A minibinder for a surface-adhesin protein E-like domain

The target, a surface-adhesin protein E-like domain-containing protein from Nitrospiraceae: MTDRWNYMTRALLITLLMLNSGPAYAEWMSLGSSESGTTVYADPATMRHEGDLVKMLVLFDFKSKQTKADISYLSAQAQMEYDCAEQRYEGHAVLYFSGNMGNGPLLDRSSGKGRWLRISPGSLDHDLWKLACGKK

The starting 74-residue minibinder: QLSLSREDTLELLELEASLAAEDDDDDDDDDDDDDDDDDLDGADAILKWPNYFPRRKKSRRTRRRLREFLRARQ

This is the structural model for those sequences.
Amino acid sequence: MTDRWNYMTRALLITLLMLNSGPAYAEWMSLGSSESGTTVYADPATMRHEGDLVKMLVLFDFKSKQTKADISYLSAQAQMEYDCAEQRYEGHAVLYFSGNMGNGPLLDRSSGKGRWLRISPGSLDHDLWKLACGKK
Amino acid sequence: QLSLSREDTLELLELEASLAAEDDDDDDDDDDDDDDDDDLDGADAILKWPNYFPRRKKSRRTRRRLREFLRARQ
């Protein structure tokens, strides 16, 4: 009989699979690319709201190796924060990866000094802000 | 082979940001604090953002906390 016992076991497994079975890159939403081939992605599932502020994970994927001090990296993931009341943003921290799309070894970590940046109309900054703040 | 899960990536970002806020007023061993005031202005500043924050030395306490975090996730 497929009674309560099997039903609960199957329901638990399905729930666990849904939590773990997403594609590796399903949560990245592309916001666009620069002329140099840098592509910016956001992960809306990582949004956290505190009043008018929204934190969100953003990924930078590069076409060619980028140099920062003594490391060469192909992607970076950053915790960004967007101010929905004042149309500004800042970055809090960034992780630098040797591979594309956050793959490969973590090479370095860095942090921001809490400097808010203004959002230019029609920019990728503005598109990220619209996404974070639920605007169109 | 430091392979971070998405959850560990978010947690490490939170830790890095939190410790940076604590360390801004502490005695830094090396202090190169001039280069974050420049040129993140104009359209698509986000594209320059990863290079905006140079690698910074952390205090010994901060480095220990970060090492312990990474060791626990290996």

The site lies mostly on the target's strands. It includes nonpolar side chains such as L57, F60, M80, V94 and L95, with charged residues such as D43, R109 and D125 around them. The binder meets it mainly through helix 1, helix 2 and nearby loops. All structures and outcomes here are computed, and none has been confirmed by experiment. Each variant is compared with the parent sequence, the best design up to that point, and swaps always refer to the binder.

1. E16Q+A17K is expected to reduce affinity greatly. In helix 1 of the parent sequence, E16 forms a salt bridge with target R109, and A17 rests against target H92. The swaps remove a negative charge and add a long, positive side chain next door, which may suit the region near R109 poorly. The variant has no reliable placement, so its contacts cannot test that idea.

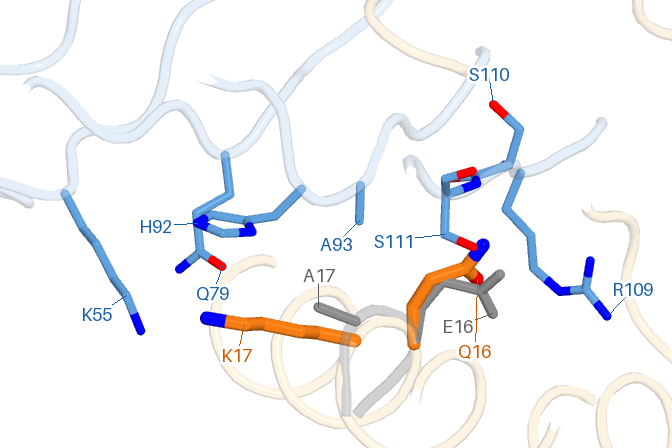
E16Q+A17K near target H92, A93 and R109, with old side chains in gray, new ones in orange and target residues in blue. Dashes in these pictures mark polar contacts in a single prediction; a bond that most other predictions lack is treated as absent in the text.

2. D36W+D44E+R56E leaves predicted affinity about the same. All are loop positions. W36 picks up target R115, and E56 lies against target G112 instead of K113. E44 gives up the hydrogen bond D44 made to the target's L124 backbone, and backbone bonds from binder A45 and I46 also disappear. Gains and losses may cancel.

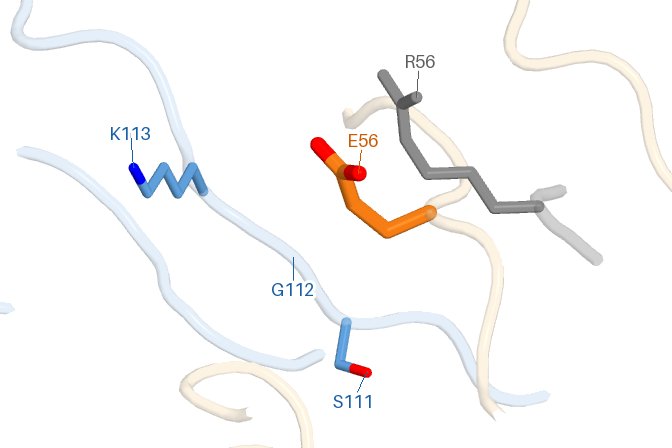
R56E near target S111, G112 and K113, with the old binder overlaid on the new pose.

3. D44Y+P50I+L66D comes out behind in the prediction. Before the swaps, loop residue D44 bonds to the target's L124 backbone, P50 in helix 2 sits against target F60 and F62, and L66 in helix 3 leans on target R109. Each replacement changes shape or charge considerably, but the model cannot place this variant with confidence and the cause stays open.

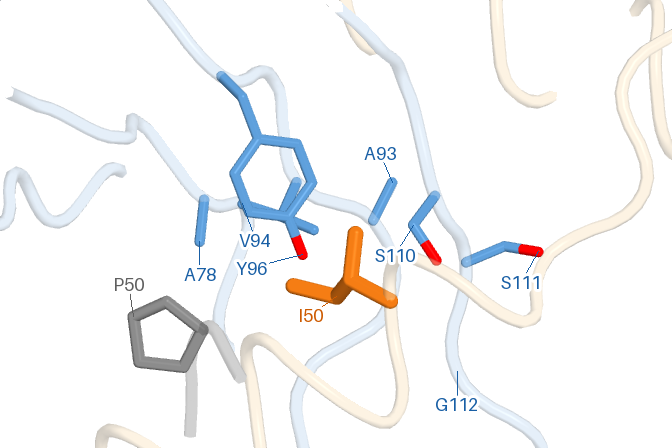
P50I overlaid on the parent sequence's pose, with target A93, V94 and Y96.

4. With L10R+I46Y, predicted affinity hardly moves. R10 in helix 1 keeps target L57 but loses T46. In helix 2, I46 nestles among target F60, M80, Y89 and L128, whereas the larger tyrosine lies against target S34 and L124. New contacts from binder T9 and L13 may compensate for leaving that nonpolar cluster.

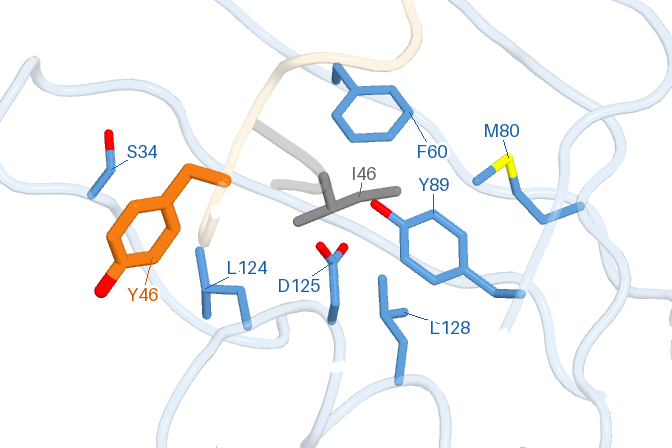
I46Y with target S34, F60, M80, Y89, L124 and L128.

5. L10M+E14Q scores level with the parent sequence. In helix 1, M10 retains target T46 and releases L57, which binder L13 now reaches. Q14 only grazes target Q79, to which E14 donated no charge partner but made a hydrogen bond. That bond appears dispensable in this setting.

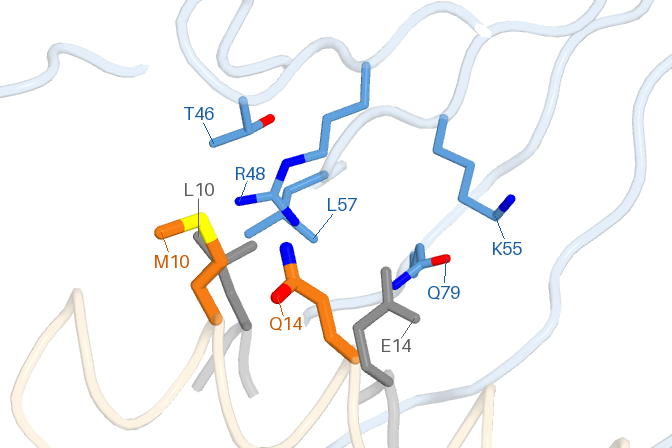
L10M+E14Q near target T46, L57 and Q79.

6. T9V+E16L is expected to enhance affinity. Both sit in helix 1. Valine replaces threonine's hydroxyl with a methyl group, keeping target L95 and adding Q77. L16 forfeits the salt bridge with target R109 but lies against that residue and A93. A more nonpolar helix face plausibly suits these strands, since even arginine offers a hydrocarbon stem to pack against. Both swaps enter the parent sequence, with their separate contributions unknown.

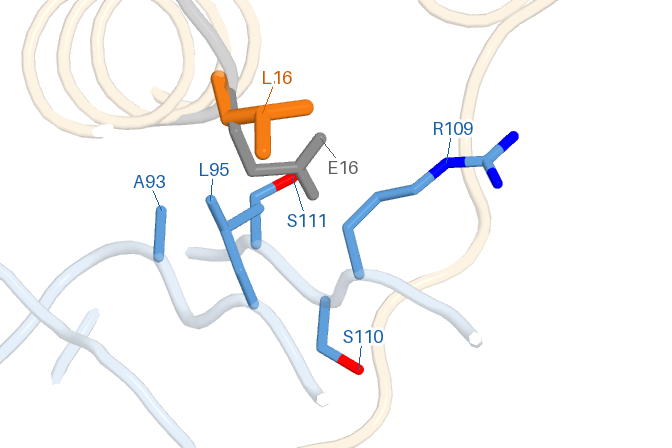
E16L beside target A93, L95 and R109.

7. V9A+L40M+F53Y is computed to be unfavorable. Alanine in helix 1 scarcely reaches target Q77 and L95, which valine covered. In the loops, M40 loses target L117, and Y53 only brushes target S110, whereas F53 spread across the target's G91 to V94, S110 and S111. The added hydroxyl may fit that surface badly, but packing is lost at every swapped position.

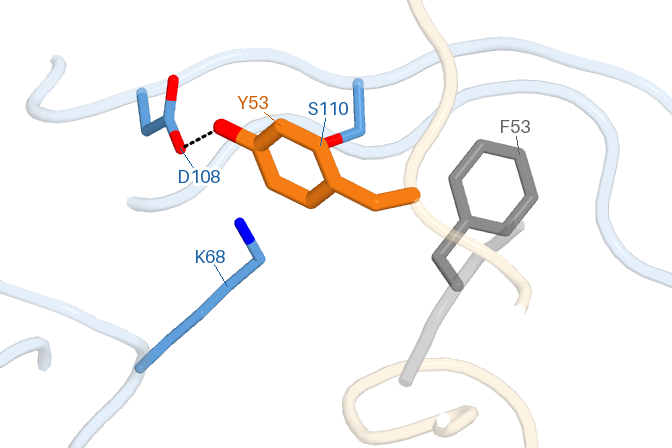
F53Y near target K68, D108 and S110, with the old binder overlaid on the new pose.

8. N51S+R56N makes little difference to predicted affinity. Serine in helix 2 drops the faint contacts N51 had with target T67, K68 and Y73. In the following loop, N56 leaves target S111 and G112 and hydrogen bonds to both the backbone and side chain of target R109. Extra hydrogen bonds need not bring a gain, perhaps because exposed polar groups already bond well to water.

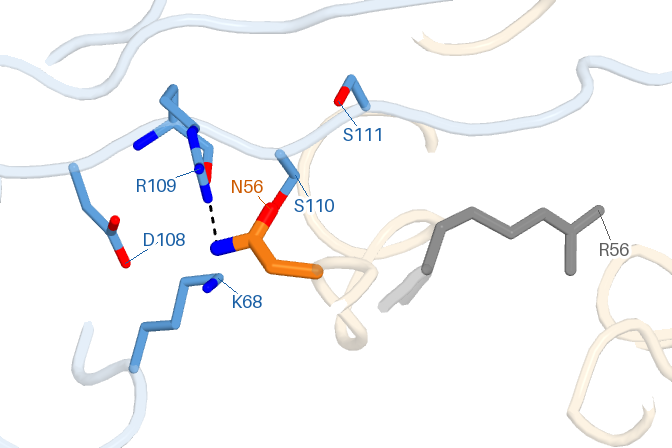
R56N near target R109, S110 and S111, with the old binder overlaid on the new pose.

9. With R6V+D41G+R56Y, predicted affinity falls sharply. R6 in helix 1 had a salt bridge with target D43 and lay against target L57. Of the loop residues, D41 only skimmed target R115 and L117, and R56 rested on target S111 and G112. No dependable complex emerges. Valine is short and cannot pair with D43, and glycine may loosen the loop, but neither explanation is isolated.

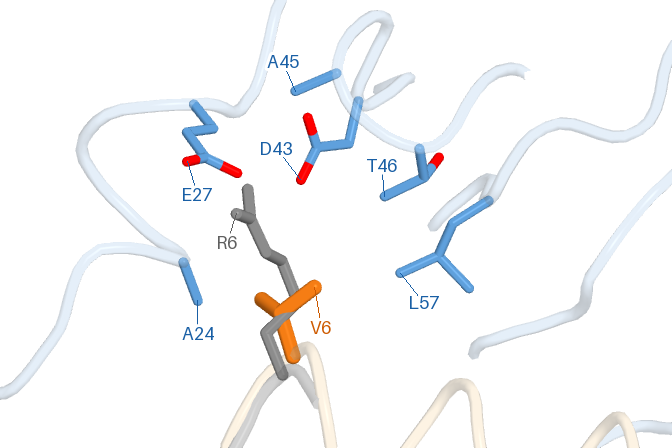
R6V near target E27, D43 and L57.

10. L16Y+D24A+K58L is computed to be roughly neutral. In helix 1, Y16 keeps target R109 and trades A93 for L95, while A24 loses target K113. In the loop, L58 has only a faint contact with target R109, against which K58 packed. Position 16 seems to have room for an aromatic ring.

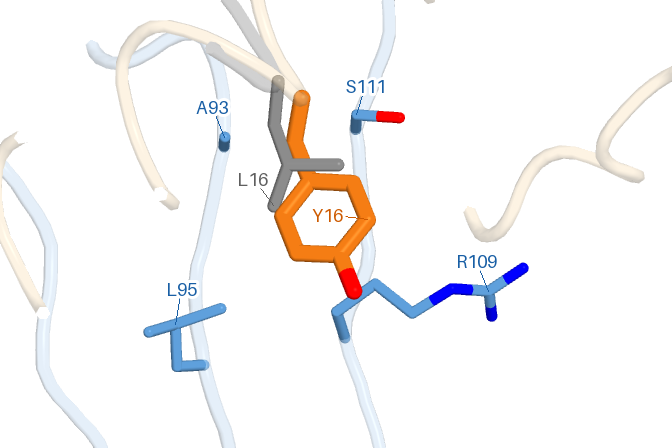
L16Y beside target A93, L95 and R109.

11. D24T+K58E comes out far ahead in the prediction. T24 in helix 1 loses its contact with target K113. At loop position 58, glutamate replaces a positive charge beside target R109 and forms a salt bridge with it, and binder R55 gains another with target D108. The charge reversal is the likelier cause, although it is not tested alone. Both swaps are carried forward.

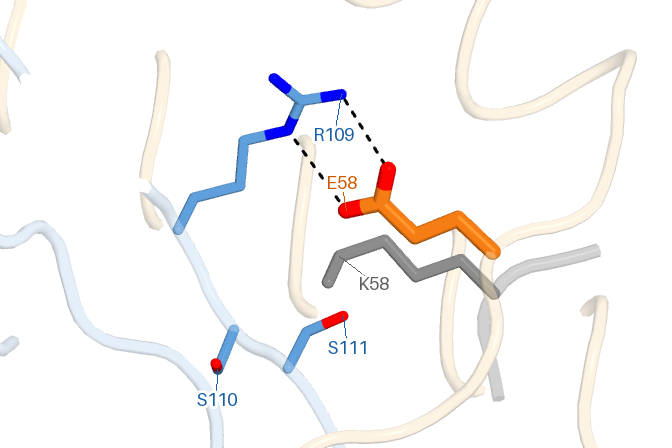
K58E beside target R109, S110 and S111.

12. A45P+R63Y scores below the parent sequence. At the start of helix 2, the backbone of A45 hydrogen bonds to target D125. Proline has no backbone NH to donate, and the bond disappears. In helix 3, Y63 sits more firmly on target R109 than R63 did, evidently without rescuing the pair.

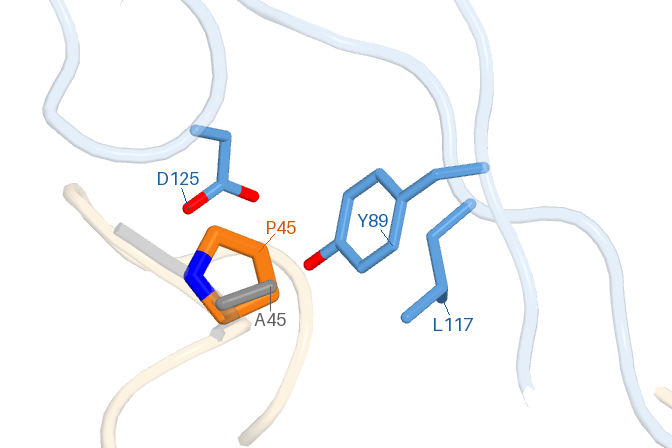
A45P near target Y89, L117 and D125.

13. Y52Q+R55K+R56Y leaves predicted affinity essentially unchanged. Position 52 in helix 2 exchanges a marginal contact with target K68 for one with R115. In the loop, K55 preserves the salt bridge with target D108, suggesting that either positive side chain serves. Y56 settles on target S111, so tyrosine is tolerated here and is an unlikely sole cause of the result in variant 9.

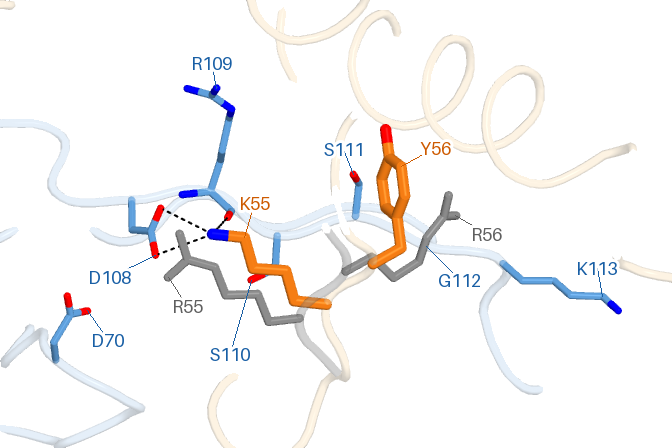
R55K+R56Y near target D108, R109 and S111.

14. L4S+R63E is expected to reduce affinity. L4, in the N-terminal loop, only grazed target L106, as R63 in helix 3 did target R109. Neither replacement holds a steady contact, and such small losses do not explain the result. Adding an acid in the vicinity of R109 does not guarantee a salt bridge.

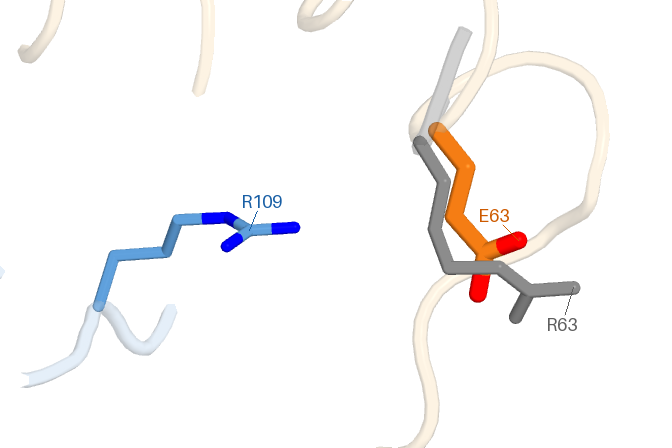
R63E and target R109.

15. For L2G+L47P+N51L, predicted affinity falls. G2 in the N-terminal loop gains only faint contacts with target P105 and L106. In helix 2, P47 loses leucine's packing against target S34, T38 and L124, and L51 loses the hydrogen bonds to target K68 and Y73. The binder also shifts on the target. Proline may distort the helix, and leucine's side chain cannot replace asparagine's hydrogen bonding.

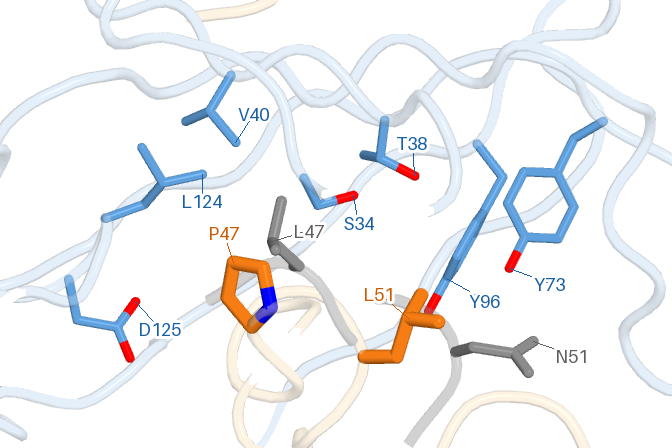
L47P+N51L near target S34, T38, Y73 and L124.

16. N51P+E58L is computed to be strongly unfavorable. The swaps remove the helix 2 asparagine that bonds to target K68 and Y73, and the loop glutamate paired with target R109. The variant cannot be positioned reliably. Serine at 51 and leucine at 58 were tolerated earlier, but in a parent sequence without these bonds. Their loss, or proline's backbone constraint, could be responsible.

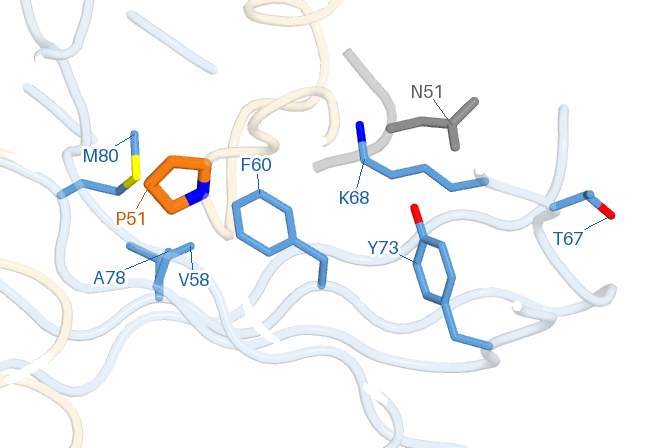
N51P overlaid on the parent sequence's pose, with target T67, K68 and Y73.

17. L16E+D36A+E58K scores far below the parent sequence. Loop position 36 has no steady contact before or after, and the other swaps restore starting residues. E16 in helix 1 regains its salt bridge with target R109 and bonds to S111, while K58 in the loop loses R109 and also bonds to S111. With variants 6 and 11, this suggests that R109 is better served by an acid at 58 and an uncharged side chain at 16.

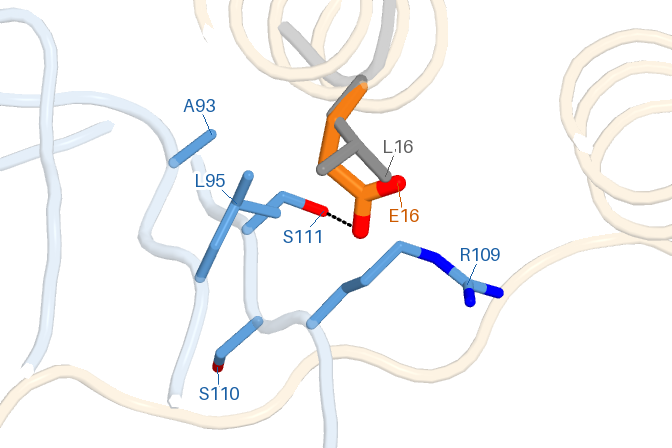
L16E beside target A93, R109 and S111.

18. Q1I+W49M comes out behind in the prediction. The N-terminal residue touches target P105 either way. In helix 2, W49 spans target F60, A78, M80, G91 and V94, while methionine reaches only F60 and M80. The smaller, flexible side chain probably underfills a patch that suits tryptophan's broad ring.

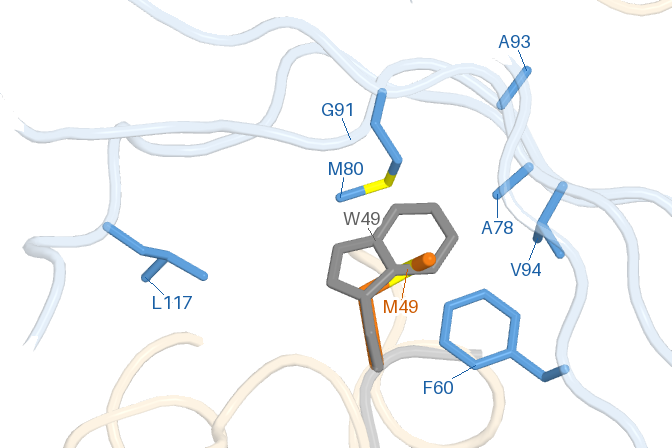
W49M among target F60, A78, M80, G91 and V94.

19. With R6Y+D29A+L66I, predicted affinity rises. In helix 1, Y6 turns the salt bridge with target D43 into a hydrogen bond, keeps target W28 and L57, and adds Y25 and A26. Binder E7 gains target A24, and binder L2 forms a backbone bond with target L106. Loop position 29 stays clear of the target, and I66 in helix 3 keeps R109. Tyrosine's combination of ring and hydroxyl is the most plausible cause, though it is not isolated. All three swaps are kept.

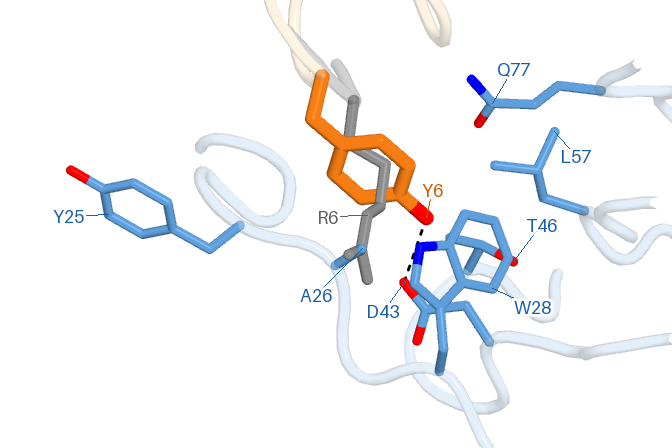
R6Y among target Y25, A26, W28, D43 and L57.

The best design comes from variant 19. It carries R6Y+T9V+E16L+D24T+D29A+K58E+L66I and comes out far ahead of the start, with a confidently predicted interface: QLSLSYEDVLELLELLASLAAEDTDDDDADDDDDDDDDDLDGADAILKWPNYFPRRKESRRTRRRIREFLRARQ

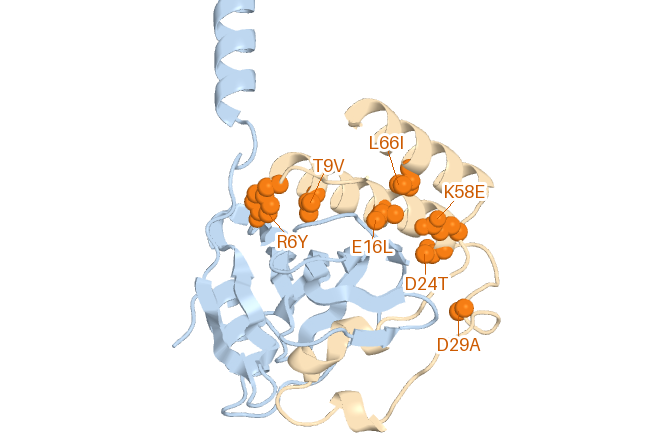
The final complex, with the target in pale blue, the binder in pale orange and side chains that differ from the start as orange spheres.

The predictions favor a largely nonpolar face on binder helix 1, with V9, L13 and L16 covering the target strands around A93 and L95. At binder position 6 they favor tyrosine, which can pack against target W28 while bonding to D43. Around helix 2 they favor keeping binder L47, W49 and F53 as large hydrophobic side chains. Binder I46 also packs extensively, although tyrosine was tolerated there.

At the edges, the predictions favor an acid at binder position 58 for target R109, a free backbone NH at 45 for target D125, and asparagine at 51 for target Y73. A positive side chain at binder position 55 finds target D108 or D70, while 56 accepts varied chemistry. They argue against proline at binder positions 45, 47 and 51, smaller side chains at 6, 9 and 49, and glutamate at 16 combined with lysine at 58. Because every variant combines swaps, each of these preferences remains an inference.